An antibody Fv modelled against the Streptococcus regulator Xre

The starting design was an antibody Fv set against Xre, a helix-turn-helix transcriptional regulator from Streptococcus.

Target: MFLLLFLSRLFHKSVDYLLGVDVANNIFTERLVELRKKNDLTQQELADKIGINRGAYSNWENGKREPSFSKLIELSKLLNTTPNYLLGISDA

Starting design: VH: QVQLVQSGSELKKPGASVRISCKASGYTFTDYIMNWVRQAPGQGLEWMGWIDAGTGKPTYAQAFTGRFVFSLDTSVNTAYLQINSLEAGDTAVYYCARTDEQDDNVFAYWGQGTLVTVSS VL: QSALTQPPSASGSPGQSVTISCTGTSSDIRDDNPVSWYQQHPGSAPKLIIYEDSKRASGVPDRFSGSKSGNTASLTVSGLQAEDEADYYCSSGLRGGVDVFGGGTKLTVL

Co-folded model of the target and the binder:
Amino acid sequence: MFLLLFLSRLFHKSVDYLLGVDVANNIFTERLVELRKKNDLTQQELADKIGINRGAYSNWENGKREPSFSKLIELSKLLNTTPNYLLGISDA
Amino acid sequence: QVQLVQSGSELKKPGASVRISCKASGYTFTDYIMNWVRQAPGQGLEWMGWIDAGTGKPTYAQAFTGRFVFSLDTSVNTAYLQINSLEAGDTAVYYCARTDEQDDNVFAYWGQGTLVTVSS
Amino acid sequence: QSALTQPPSASGSPGQSVTISCTGTSSDIRDDNPVSWYQQHPGSAPKLIIYEDSKRASGVPDRFSGSKSGNTASLTVSGLQAEDEADYYCSSGLRGGVDVFGGGTKLTVL
Repeated sequence: MFLLLFLSRLFHKSVDYLLGVDVANNIFTERLVELRKKNDLTQQELADKIGINRGAYSNWENGKREPSFSKLIELSKLLNTTPNYLLGISDA
Repeated sequence: QVQLVQSGSELKKPGASVRISCKASGYTFTDYIMNWVRQAPGQGLEWMGWIDAGTGKPTYAQAFTGRFVFSLDTSVNTAYLQINSLEAGDTAVYYCARTDEQDDNVFAYWGQGTLVTVSS
Repeated sequence: QSALTQPPSASGSPGQSVTISCTGTSSDIRDDNPVSWYQQHPGSAPKLIIYEDSKRASGVPDRFSGSKSGNTASLTVSGLQAEDEADYYCSSGLRGGVDVFGGGTKLTVL
């Protein structure tokens, strides 16, 4: 468990990707959208808060790109959640 | 200045293969995504997929998995589209398009297009 | 069928305004995703005119404007000129890291 979590952080890939399953990427994109909307944020507002272009942010929501580890931590703080919740490792 | 210069038109028979080139200049080739877009005669634009010039990893739209192959030669800043086992329905203009500096969904620069005609 | 629906044609007289719509029709389209617009004259490659819903690309006249409300983006061409006669395409990202073009709108200047 910790090794896969460490490798996930090191390679900026979901745990399910490292196991050959892309389920965590789907969960990340849906939870990111859910939490942004729960916080009453537009894509532009969240992109501004995290310091990236809106189009670059939309790539994360659509699964075209993944955030760096440092950006994942920033997202979690801004959205009052954890990296584990965003990545689908935990249900809460 | 960003430029994308594509290879010339092709006339092919069914069952043959074709390779279209897209030579890039005016930017760091490996920093960007190259998209391929098809337009059949009298029809709209159809996104075929993209290749990450930094990693060489292609992504294909569902309709283009199989006979269509994206590749690169980074030593000459060139992206390639190969179409195998050509069919009459492959007759189209094929465009390469580079993404915007920040938004991978914005097609900021376009090649001039390459007409491929597949005829018996 | 494209996940982005455009009317197949639109028309206006010189000096008037025309609005072309682009509506997401798939659950894969997120209603707050950015939309871009492309102009294509016959025999030419497409050209980016609008990105991020409403920002004009370099060199594009300010009579071209874009907006978005809900799941519908709009391109408005005001002060129509003969050279505006072209095909217009919207584009946006889908879930799963792919892109889509609308079916296109042929704009005729009467």

All structures and binding effects described here were inferred by computation, not observed. Numbering is sequential along each chain; binder residues are marked HC (heavy chain) or LC (light chain), and unmarked residues are the target's. CDR-H3 lay along the helix bearing G55 and N59 and reached the loop at K64 and R65. The light chain spanned E30, R36, Q43, R54 and N62. Each candidate was compared with the parent sequence, the best design up to that point.

1. The first candidate was HC Q102I + HC D104W + HC N105L + LC R95N. In CDR-H3, HC Q102 had touched N53, HC D104 had paired with R65, and HC N105 had hydrogen-bonded to N59 and K64; LC R95 had paired with E30. Against the parent sequence, predicted binding was greatly diminished. No reliable pose emerged, possibly because hydrophobic side chains suited this polar surface poorly.

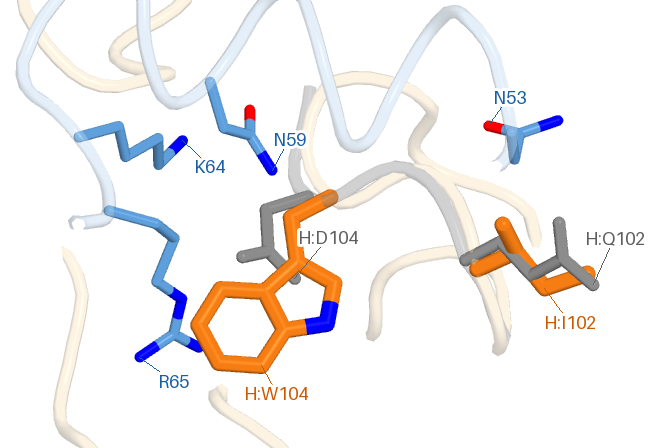
HC D104W + HC Q102I overlaid on the parent pose near N53, N59, K64 and R65, with old side chains gray, new ones orange and target residues blue. Only one of the repeated predictions is pictured each time, with dashes for its possible hydrogen bonds; the text goes by what most predictions agree on, which may be fewer bonds.

2. HC I33V + LC G96N altered a CDR-H1 residue resting on R65 and a CDR-L3 glycine bonded backbone to backbone with N62. The predicted result was a large setback. The binder could not be placed with confidence; lost packing or a less flexible loop may have contributed.

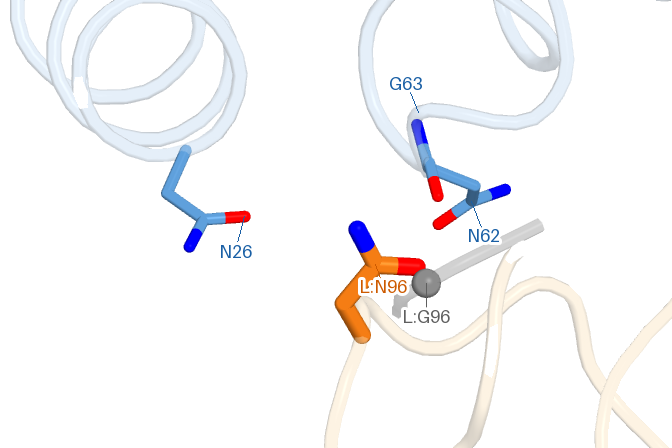
LC G96N near N26, N62 and G63.

3. LC G93S changed a CDR-L3 glycine that grazed N62. The swap was expected to lower affinity. The serine hydrogen-bonded to K64, and HC N105 to S58, but LC N33 lost its bond to N62, LC R95 its salt bridge to E30, and HC D104 its packing on K64. The added side chain apparently unsettled its surroundings.

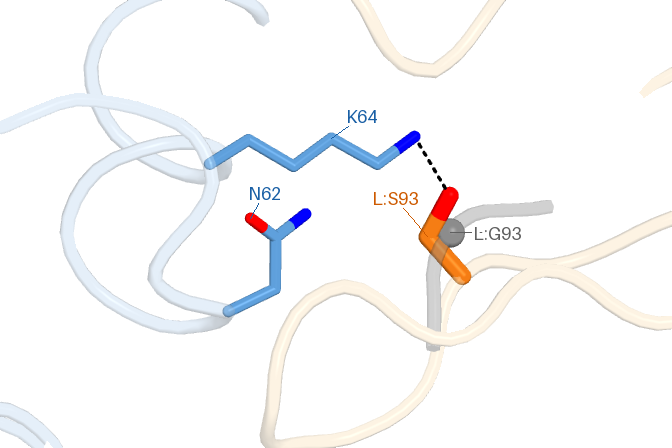
LC G93S near N62 and K64.

4. HC D52W + LC D32N + LC R95T + LC G97F replaced residues salt-bridged to R65, R36 and E30, respectively, and a glycine bonded to the N62 backbone. Relative to the parent sequence, modelled binding fell sharply. No dependable pose remained, plausibly reflecting lost charge pairing and added bulk.

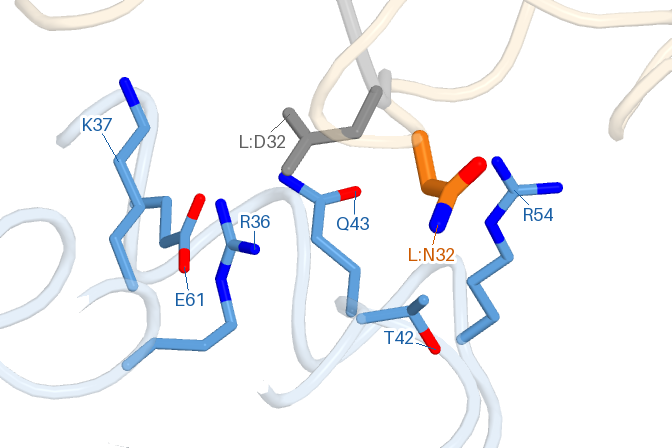
LC D32N near R36, K37, Q43, R54 and E61.

5. HC I33L + LC P34R changed the residue resting on R65 and a CDR-L1 proline lying against R54 and S58. The prediction was an improvement, and this became the parent sequence. HC L33 reached K64 as well as R65, while LC R34 lay against R54 despite their like charges. R54 exchanged its salt bridge with LC D53 for bridges with HC D103 and LC E52, and LC N33 released N62. Better packing or the rearranged charges could explain the gain.

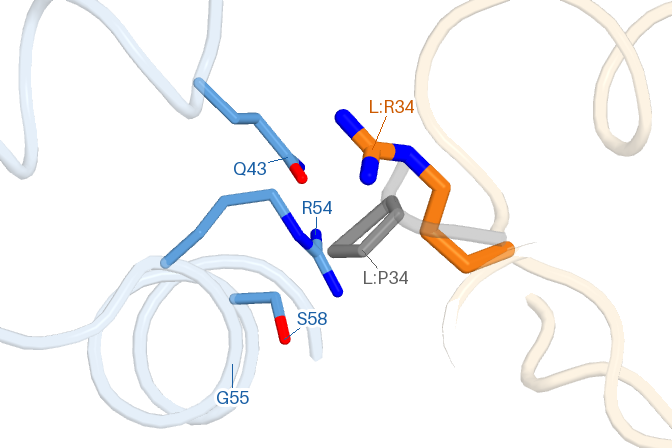
LC P34R near Q43, R54, G55 and S58.

6. LC D32E + LC L94I lengthened a CDR-L1 acid, then paired with R36 and K37, and altered a leucine skimming N62. Affinity was expected to fall. LC E32 kept R36 but lost K37, while LC I94 remained peripheral, suggesting that the shorter acid fitted better.

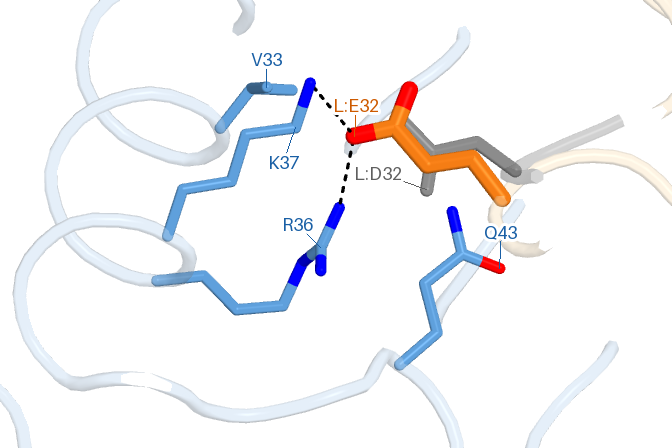
LC D32E near V33, R36, K37 and Q43.

7. LC G96Y + LC G97R enlarged adjacent CDR-L3 glycines, the first now only brushing N62 and the second bonded to its backbone. Compared with the parent sequence, predicted binding was much weaker. Yet LC Y96 reached D22, N25 and N26, and LC R97 paired with D22 while keeping the N62 bond. These gains did not explain the result; loop strain was one possibility.

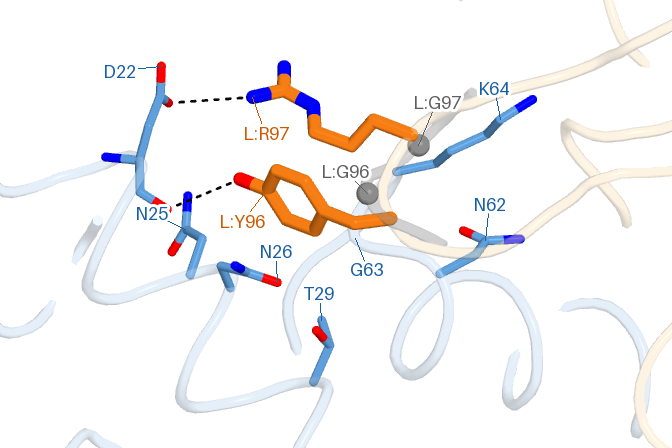
LC G96Y + LC G97R near D22, N25, N26, N62 and G63.

8. HC D52N neutralized a CDR-H2 aspartate that by now had no stable target contact. The computed outcome was an improvement, and the swap was kept. The asparagine made no stable contact either, so the interface offered no direct explanation.

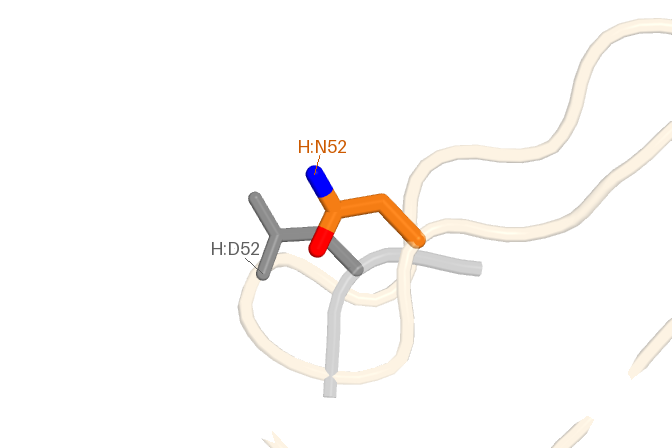
HC D52N, with no target residue close enough to be drawn.

9. HC Y32S + LC R34L + LC E52I + LC G96S changed residues that, in turn, grazed R65, lay against R54, paired with R54 and brushed N62. Expected affinity dropped steeply. No trustworthy pose was found, perhaps because hydrophobic groups replaced the charged neighbours of R54.

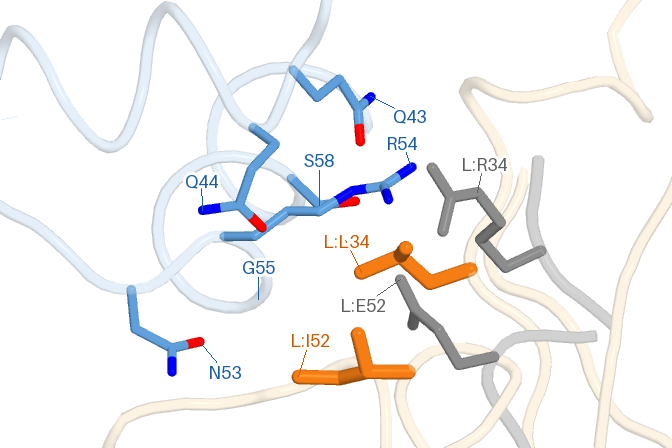
LC R34L + LC E52I near Q43, N53, R54 and S58.

10. HC Y32R + HC D104T + LC D32E + LC D99T altered the tyrosine near R65 and the acids paired with R65, R36 and K64, respectively. Against the parent sequence, modelled binding was far poorer. The pose was uncertain; losing acids while adding an arginine probably suited the basic loop badly.

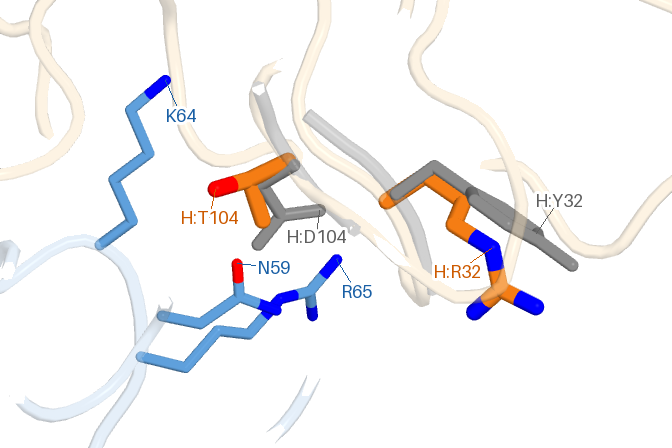
HC D104T + HC Y32R overlaid on the parent pose near N59, K64 and R65.

11. HC Y32R + HC D103N + LC D32A + LC L94Y changed the same tyrosine, the aspartates paired with R54 and R36, and the leucine beside N62. The forecast was a major setback. Again no pose was convincing, consistent with weakened charge complementarity, though no swap was isolated.

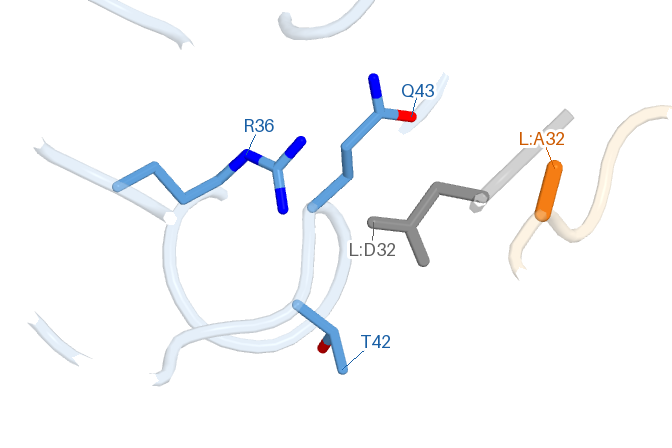
LC D32A overlaid on the parent pose near R36, T42 and Q43.

12. The next candidate was HC P58L + HC E101K + HC Q102H + LC E52D. The first two positions lacked stable target contacts; HC Q102 touched N53 and bonded through its backbone to N59, and LC E52, in CDR-L2, paired with R54. Affinity was expected to rise, and all four swaps were carried forward. HC H102 and LC D52 preserved those contacts, HC L58 and HC K101 made none, and HC K57 gained a hydrogen bond to the G63 backbone. A subtle shift of CDR-H2 may have helped.

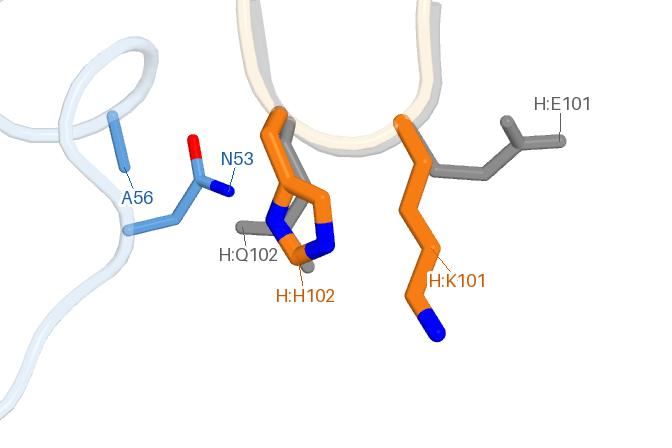
HC Q102H + HC E101K near N53 and A56.

13. HC L33F + LC D32S + LC R34Y + LC D52E altered the leucine now resting on K64, the acid paired with R36, and the arginine and acid beside R54. Relative to the parent sequence, predicted binding declined greatly. The aromatic rings packed against the target, but LC S32 lost R36, LC E52 lost R54, and CDR-H3 loosened at N59 and K64. Glutamate had reached R54 earlier, so its disengagement probably depended on the accompanying swaps.

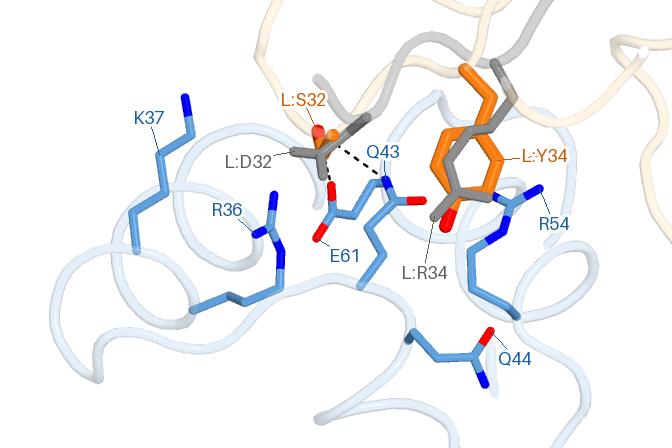
LC D32S + LC R34Y near R36, Q43, R54 and E61.

14. HC D104I + LC R34Y replaced the aspartate engaging N59, K64 and R65 and the arginine against R54. The modelled outcome was a severe setback. No reliable pose resulted; loss of the carboxylate was a plausible cause, though LC R34Y could also have contributed.

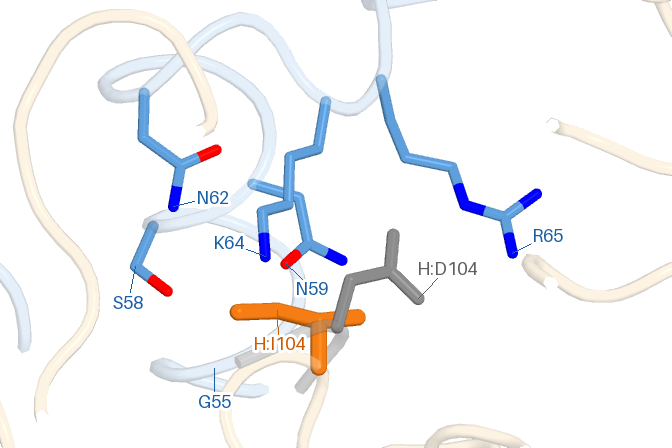
HC D104I overlaid on the parent pose near N59, K64 and R65.

15. HC H102Y + HC D104L changed the histidine on N53 and that same aspartate. The pair was expected to lower affinity. HC Y102 retained the histidine's contacts, and HC L104 kept the packing and backbone bonds but lost the R65 salt bridge and the side-chain bond to N59. This pointed to the value of the carboxylate itself.

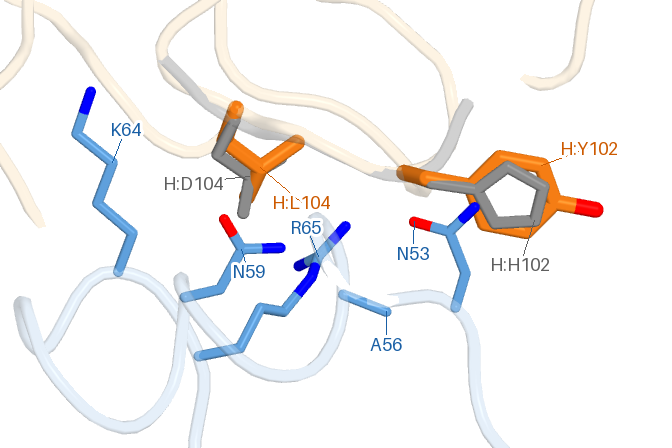
HC D104L + HC H102Y near N53, N59, K64 and R65.

16. HC L33F + HC W50Y + LC D52E + LC G97T altered the heavy-chain residues against K64, the acid paired with R54 and the glycine bonded to N62. Judged against the parent sequence, computed binding was greatly diminished. The binder adopted another pose, with HC F33 on L41, HC Y50 on T42, LC E52 paired with K64 and LC T97 disengaged. Together the swaps seemingly spoiled the original fit.

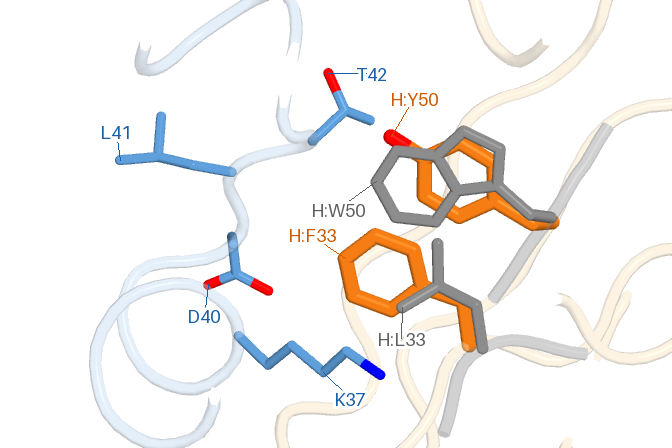
HC L33F + HC W50Y near K37, D40, L41 and T42, with the parent binder overlaid on the new pose.

Candidate 12 was the best overall, with a confidently modelled interface and far better predicted binding than the start. It carried HC I33L + HC D52N + HC P58L + HC E101K + HC Q102H + LC P34R + LC E52D.

Final design: VH: QVQLVQSGSELKKPGASVRISCKASGYTFTDYLMNWVRQAPGQGLEWMGWINAGTGKLTYAQAFTGRFVFSLDTSVNTAYLQINSLEAGDTAVYYCARTDKHDDNVFAYWGQGTLVTVSS VL: QSALTQPPSASGSPGQSVTISCTGTSSDIRDDNRVSWYQQHPGSAPKLIIYDDSKRASGVPDRFSGSKSGNTASLTVSGLQAEDEADYYCSSGLRGGVDVFGGGTKLTVL

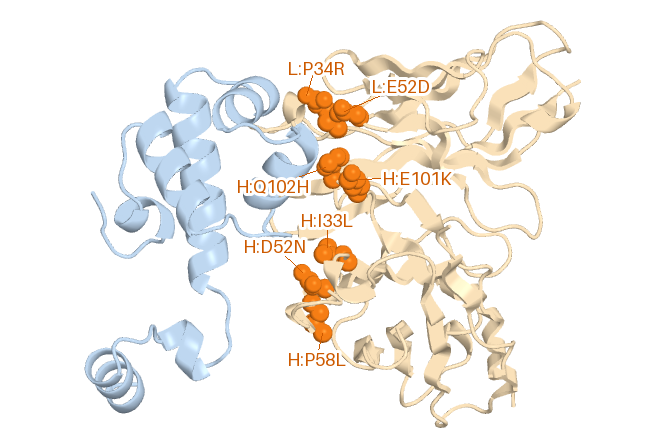
The final complex, with the target pale blue, the binder pale orange and side chains differing from the start as orange spheres.

The predictions favored acids facing the target's basic residues: HC D104 at R65, HC D103 and LC D52 at R54, LC D32 at R36, and LC D99 at K64. Around these, HC L33 and HC W50 packed on K64, HC H102 and HC N105 supplied hydrogen bonds along the N59 to K64 stretch, and HC K57 engaged G63 and E66. Arginine was accommodated at LC 34 despite neighbouring R54. The models also favored glycine at LC 93, 96 and 97, beside N62. They disfavored enlarging those glycines or trading the interface acids for neutral or hydrophobic side chains, even when new contacts appeared. Since most swaps were tested in groups, these preferences were firmer as a pattern than at any single position.